# Shaping a helical minibinder against the 30 kDa subunit domain of NADH:ubiquinone oxidoreductase

The starting design was a 64-residue minibinder that laid two helices across the strands and a neighboring helix of its target, an NADH:ubiquinone oxidoreductase 30kDa subunit domain-containing protein from the TACK group.

Target sequence: MSIADEIREKLRETLKDDYLDEKSDEYNRFYIRTHPNRIRETVKLLVDEFDGRLISISANDLGFEGFDLVYHFDFSHKEKSLHIAIKVRIPRSNPSIDSVADIAWSANWAERELMDLMGIKFVGHPDPRRLFLPYAWPSEEVA

Starting design: GEKYRKLYNYYYQIGMELLYDLYFILEDKYGEDKDEEIFNFFQYLKNIFMRLLRKYFYKIFKKQ

This is the structural model for those sequences.
């Protein structure tokens, strides 16, 4: 059983009915959809049990359907080219999701980027200051 | 408007896809010895890319 199969089997076991969808490509990349309220548990599992490395978080603006948030994990140290992305969809009105910055340090910066660029709120973020707003900076450049 | 937001999202998606592809190419070739450097280089390039996006599409962000 491959590492990819082990991770995906564990995710199915943990998420159960919240394992909503799965897609893969020809490059050993897997995209798994779950409910946004399962994100902390999912990220913690991938980091703590499988030594996954959160590369970054991206967002896709879907208009009235909201935002897709994609949490990109690197497992290439365990299986060549293995990439697992966790996808969640949040509504456009008052878009928010629990922060995972306490679980994966790379999320600290990535979440701040998305707050600035997309207006998404990450609940519980340890440093919620915006990167480029005057309130969070002494002004854009001259700090 | 909506046309600006769609164009912004389009360039954002293309740019991020290229950055992730570059990350995995570098990890496949150099990851055993240079893992931390590759991770930091990715973050550096992403930061530059994000700043360029904001500069080009500043009207979207300024109104927020």
């Amino acid at each position: 059983m491959s590492i990819a199969d082990e991770i995906r089997e564990k995710l199915r076991e943990t998420l159960k009915d919240d394992y909503l969808d799965e897609k893969s490509d020809e490059y050993n990349r897997f995209y798994i959809r779950t409910h946004p309220n399962r994100i902390r548990e999912t990220v913690k599992l991938l980091v703590d049990e499988f030594d996954g490395r959160l590369i970054s978080i991206s967002a896709n603006d879907l208009g009235f359907e909201g935002f897709d948030l994609v949490y990109h994990f690197d497992f290439s140290h365990k299986e060549k080219s293995l990439h697992i992305a966790i996808k969640v969809r949040i509504p456009r009105s008052n878009p928010s999701i629990d922060s995972v910055a306490d679980i994966a340090w790379s999320a600290n910066w990535a979440e701040r980027e998305l707050m600035d660029l997309m207006g998404i709120k990450f609940v519980g973020h340890p440093d919620p200051r915006r990167l480029f707003l005057p309130y969070a900076w002494p002004s854009e450049e001259v700090a | 408007g909506e046309k600006y937001r769609k164009l912004y999202n389009y360039y954002y998606q293309i740019g991020m896809e290229l950055l992730y592809d570059l990350y995995f190419i570098l990890e496949d070739k150099y990851g055993e010895d240079k893992d931390e450097e590759i991770f930091n280089f990715f973050q550096y390039l992403k930061n530059i890319f994000m700043r360029l996006l904001r500069k080009y599409f500043y009207k979207i962000f300024k109104k927020q």

Every structure here, and every rise, fall or standstill in binding, was computed rather than measured.

Binder helix 1 followed the target strand from D61 to I55 and continued toward target D74. Helix 2 ran back from target R53 toward E113 and L117. Each mutant was built on the parent sequence, meaning the best design so far. Swaps always name binder residues.

## Contacts along both helices

The first mutant was N9→V + D35→P. Binder N9 had hydrogen-bonded to the backbone of target D61, while D35 formed a salt bridge with target R53 close to the like-charged D74. Relative to the parent sequence, the pair made the predicted interaction weaker. V9 rested on target M118, P35 only grazed R53, and the salt bridge between binder D21 and target R29 disappeared. The new packing probably did not repay the lost polar contacts.

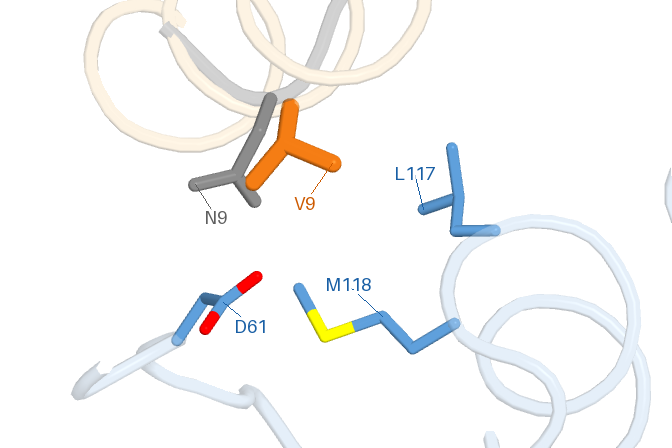
N9→V near target D61, L117 and M118, with the old binder laid onto the new pose, the old side chain gray, the new one orange and target residues blue. Dashes in these pictures mark polar contacts in a single prediction; the discussion ignores those that don't recur across predictions.

In Q43→W + R51→W, tryptophans replaced a glutamine bonded to the backbone of target I55 and an arginine lying against target F132. These swaps weakened the expected affinity. The mutant could not be placed reliably on the target, perhaps because a bulky indole could not reproduce glutamine's close approach to the backbone.

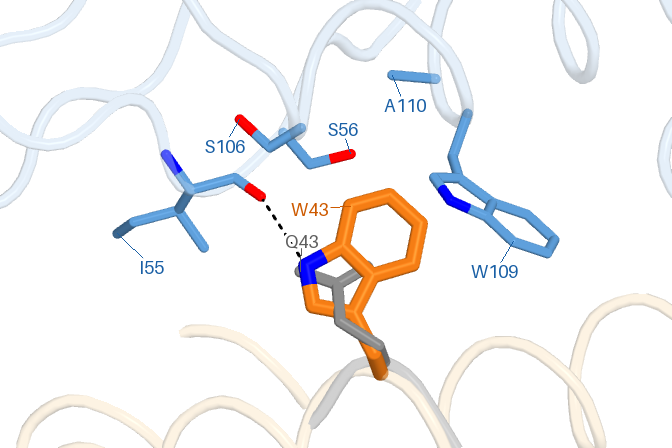
Q43→W beside target I55, S56, S106 and W109.

Next came N9→L + Y12→E + Y20→R. N9 and Y12 had bonded to the target backbone at D61 and A59, Y12 also touched target M118, and Y20 covered target I55, S56 and H72. Basically, the trio pushed computed binding sharply downward. No dependable bound arrangement emerged. Putting charges where two aromatic rings had packed was a likely cause, since charged groups are costly to take out of water.

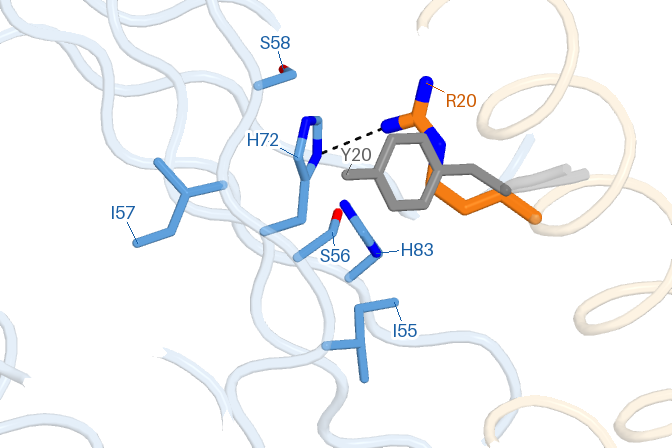
Y20→R among target I55, S56, S58 and H72.

D21→G + E27→F removed two acids, the first paired with target R29 and the second close to target D74. Set against the parent sequence, this mutant's modelled binding was inferior, and its position was uncertain. Losing a salt bridge and loosening the helix with glycine may have outweighed any relief from repulsion.

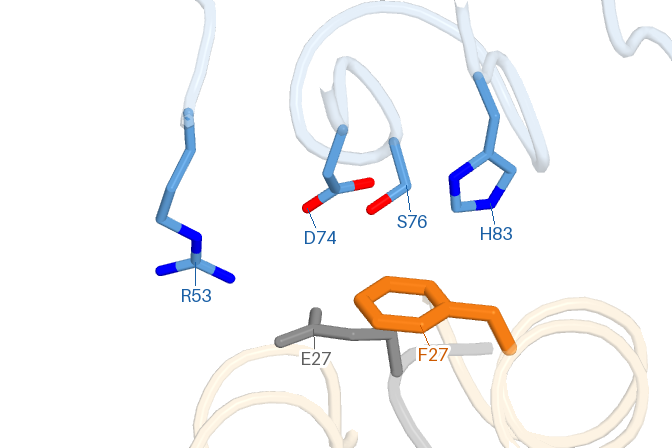
E27→F near target R53, D74, S76 and H83.

On helix 2, F42→L + M50→F altered the side chain resting on target I55 and the one lying across target E113 and L117. In the prediction, the pair appeared to impair binding severely, and no trustworthy complex formed. Both positions remained hydrophobic, suggesting that size and shape mattered at one or both.

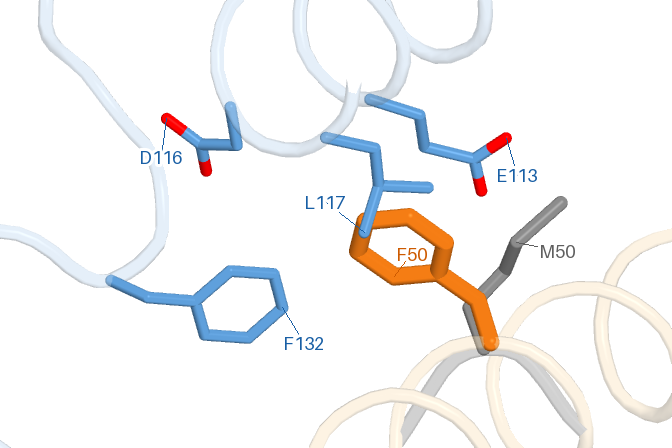
M50→F laid onto the earlier design's pose, beside target E113, L117 and F132.

F24→A + F42→K replaced two rings that touched target I55, with F24 also reaching target H83. The computed interaction was much weaker than that of the parent sequence, and the binder found no clear seat. Alanine was probably too small to cover this nonpolar patch, and lysine too polar.

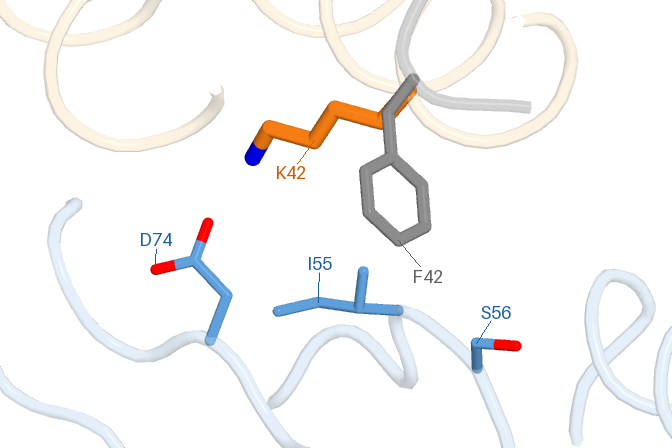
F42→K laid onto the earlier design's pose, near target I55, S56 and D74.

## The rim and the strand face

R5→A + R54→Y changed an arginine near the like-charged target R92 and another resting on target F132. This left predicted affinity about as it was. A5 made no lasting contact, while Y54 spread over target L117, F132 and L133. The extra packing brought no evident benefit, and the parent sequence was retained.

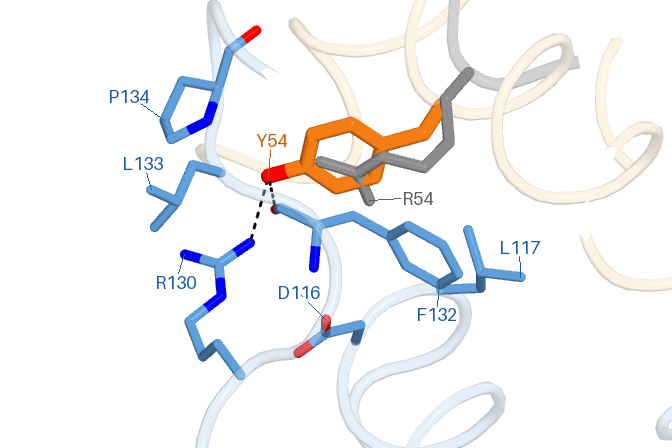
R54→Y beside target L117, F132 and L133.

Y12→Q + Y20→K + E36→K replaced the tyrosines over target A59 and I55, along with an acid paired with target R53. In short, modelled binding went steeply down. There was no reliable placement to inspect, but the loss of two rings and a new positive charge facing R53 were both plausible costs.

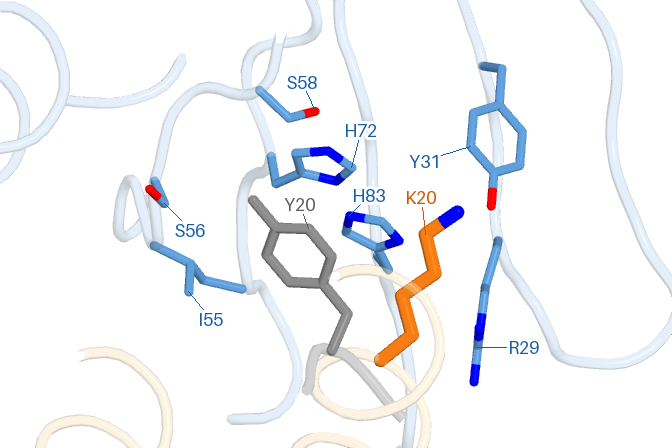
Y20→K laid onto the earlier design's pose, near target R29, I55, S56 and H72.

The next mutant was Y23→K + R54→F. Y23 had lain against target I55 and D74 and hydrogen-bonded to the latter, and R54 had touched target F132. Compared with the parent sequence, its predicted binding proved inferior, with no well-defined pose. Because a ring at position 54 had been tolerated earlier, suspicion fell on the loss of Y23.

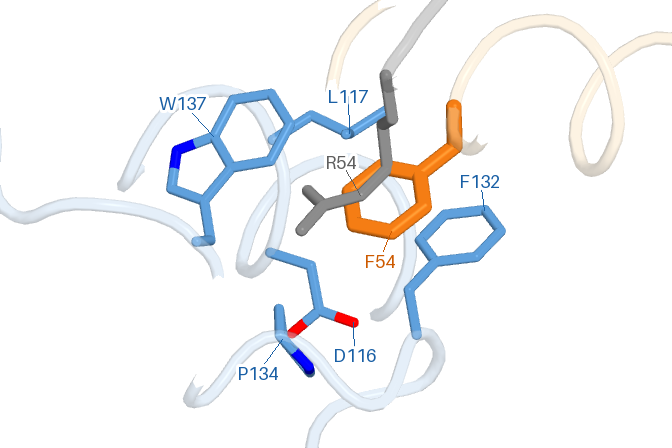
R54→F near target L117, F132 and W137.

## Around target R53, H72 and D74

Y20→E + D35→K put an acid in place of the ring on target I55, S56 and H72, and reversed the charge lying between target R53 and D74. The pair appeared to impair computed binding. Its contacts could not be assigned with confidence, though the result fitted the earlier losses with a charge at position 20.

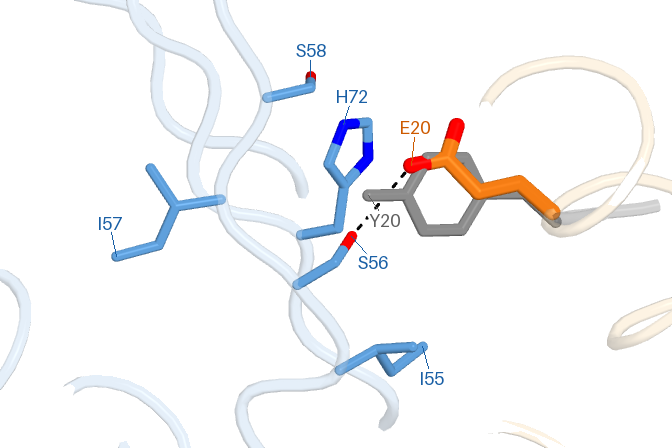
Y20→E among target I55, S56, S58 and H72.

E27→R + D35→K + F57→M reversed both acids near target D74, including the one bridged to R53, and changed a phenylalanine that had no steady partner. Relative to the parent sequence, these swaps made the predicted interaction far stronger, and all three were carried forward.

R27 now formed a salt bridge with target D74 and leaned on S76, while K35 only brushed R53. Binder F24, D28 and E32 gained contacts with target loop residues S81, K80 and H77, respectively. Turning repulsion into attraction at D74 was the likeliest explanation, although no swap was tested alone. The presence of D35→K here also pointed to Y20→E as the previous mutant's problem.

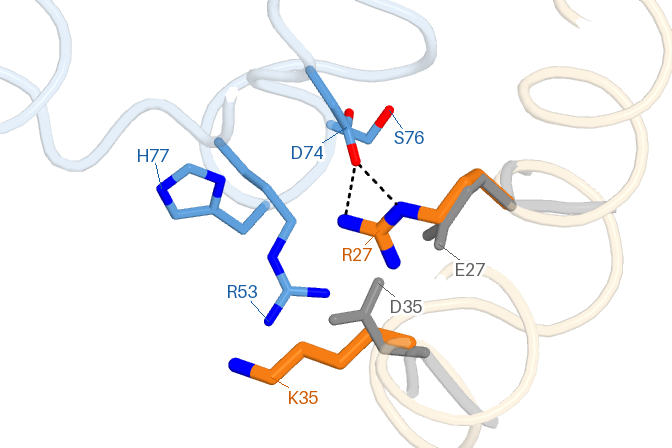
E27→R + D35→K with target R53, D74, S76 and H77.

On the new parent sequence came Y20→E + K35→V + R51→E. Y20 had covered target I55, S56, S58 and H72, K35 scarcely reached the target, and R51 no longer held a steady contact. The combination greatly weakened expected affinity and left the binder without a credible pose. A carboxylate pressed against the strand face was again the probable liability.

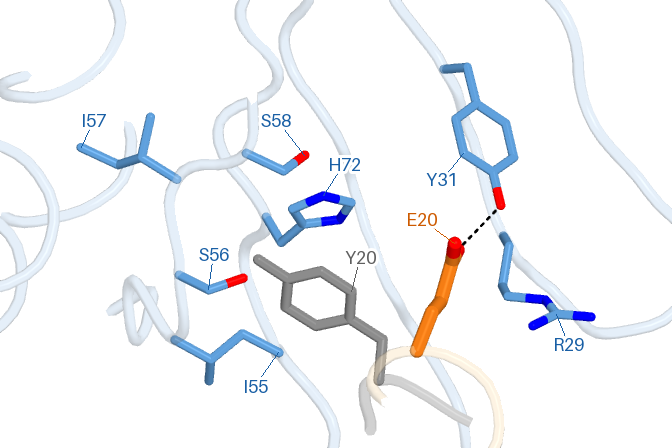
Y20→E near target R29, Y31, I55 and H72.

Y20→I + E36→D changed that same tyrosine and shortened the acid paired with target R53. Put simply, this pushed predicted binding upward, and the mutant became the parent sequence. I20 touched only target H72, and D36 kept the salt bridge. Elsewhere, binder K35 gained a backbone hydrogen bond with target R53, F39 met target S106, and R54 paired with target D116.

Position 20 therefore did not need a ring. A compact nonpolar residue there, or the shorter acid at 36, may have let helix 2 settle more favorably.

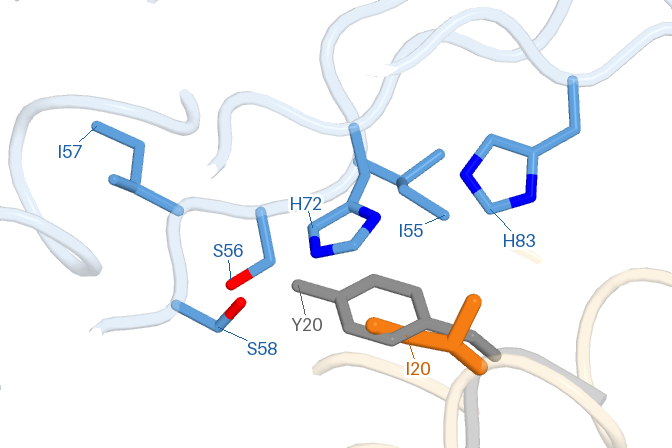
Y20→I beside target I55, S56, S58 and H72.

## Helix 1 and the target residues at its ends

In D21→N + F24→E + E32→D, the old residues had paired with target R29, filled a site lined by target I55, D74, S81 and H83, and bonded to the backbone of target H77, respectively. Set beside the parent sequence, the mutant showed inferior computed binding. N21 hydrogen-bonded to R29, E24 bridged to R29 and bonded to H83, and D32 paired with target R53, which lost its bond to binder K35. These new polar links apparently could not replace the ring's packing and the other lost contacts.

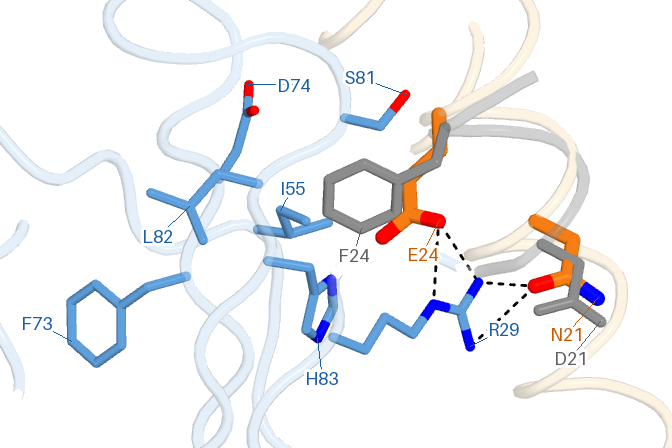
F24→E + D21→N with target R29, I55, D74, S81 and H83.

Y12→I + F24→H + K55→Y followed. Y12 had spanned target S58, A59 and M118 while bonding to the A59 backbone, F24 sat in its site by target I55, and K55 had no regular partner. The swaps appeared to impair modelled binding badly.

H24 hydrogen-bonded to target S76 and H83 but left I55, Y55 made no steady contact, and I12 hardly reached target A59 and N60. Binder R5, N9 and Q13 also lost polar links to target D61, N60 and A59. This suggested that the long tyrosine had helped hold that whole stretch of helix against the strand.

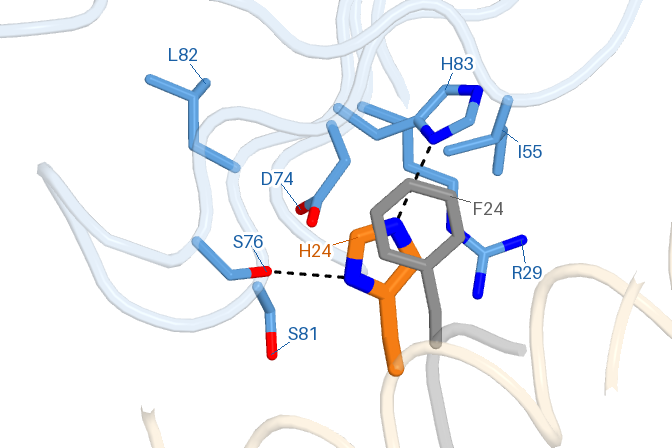
F24→H among target I55, D74, S76, S81 and H83.

Y8→K + L18→I replaced a ring that by then rested on target L117 and a leucine with no stable target contact. Relative to the parent sequence, the pair made the predicted interaction stronger, and both swaps were kept. K8 still lay against L117 and added a hydrogen bond to its backbone. Lysine probably suited this spot because its hydrocarbon stem could pack while its amino group reached a carbonyl, though an indirect contribution from I18 could not be excluded.

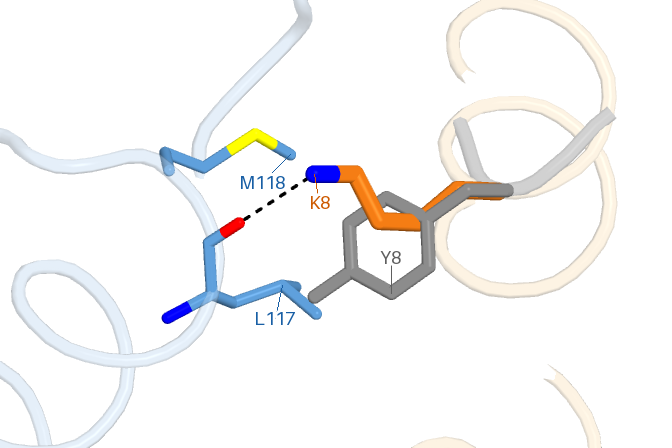
Y8→K beside target L117 and M118.

R5→Q + F24→L changed an arginine that now bridged to target D61, while still near target R92, and the ring between target I55 and H83. This weakened the expected affinity. Q5 only skimmed target L117, and L24 touched target R29 and H83 but gave up I55, D74 and S81. Binder N9 rearranged its hydrogen bonds, and Q13 lost its bond to the target A59 backbone. Either the missing salt bridge or leucine's poorer coverage could have accounted for the decline.

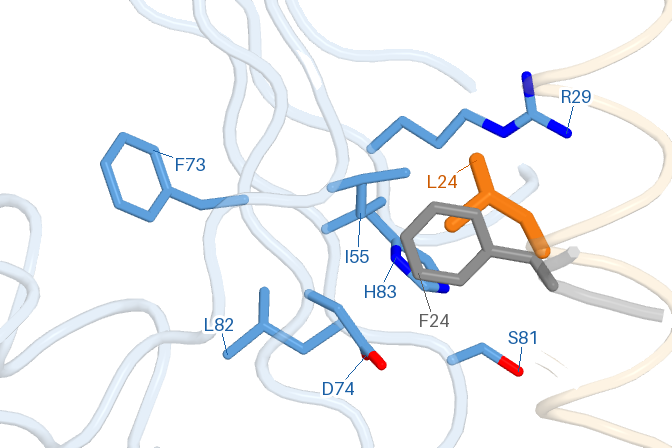
F24→L near target R29, I55, D74, S81 and H83.

## The whole interface

The best design combined Y8→K + L18→I + Y20→I + E27→R + D35→K + E36→D + F57→M. It was predicted to bind far better than the starting design, with a confidently modelled interface.

Final design: GEKYRKLKNYYYQIGMEILIDLYFILRDKYGEDKKDEIFNFFQYLKNIFMRLLRKYMYKIFKKQ

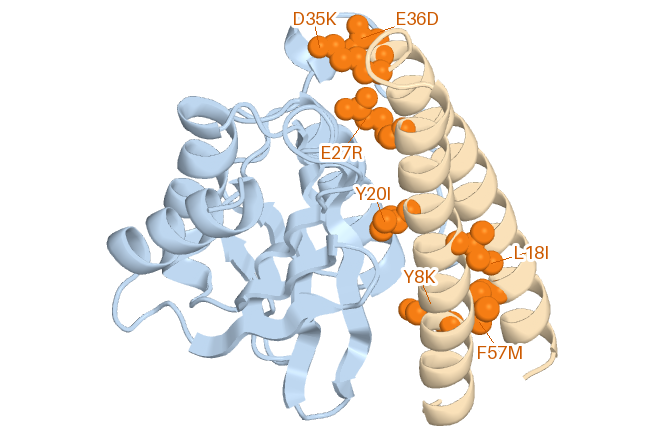
The final complex, with the target pale blue, the binder pale orange and the side chains that differ from the start as orange spheres.

The predictions favored a binder that covered target I55 with aromatic side chains at positions 23, 24 and 42, and that gripped the target's strand backbone through N9, Y12, Q13 and Q43. Tyrosine suited position 12 by offering both packing and a hydrogen bond. Position 20 did best with a compact nonpolar residue, while K8 and M50 supplied flexible side chains against target L117.

Around this core, the predictions favored complementary charges: basic residues at binder positions 27 and 46 facing target D74 and E113, and acids at 21, 28 and 36 facing target R29, K80 and R53. They disfavored acids crowded near D74, a charge of either sign at position 20, and every tested replacement of Y12, Y23, F24 or F42. Because swaps always came in groups, these preferences remained inferences, firmest where several mutants agreed.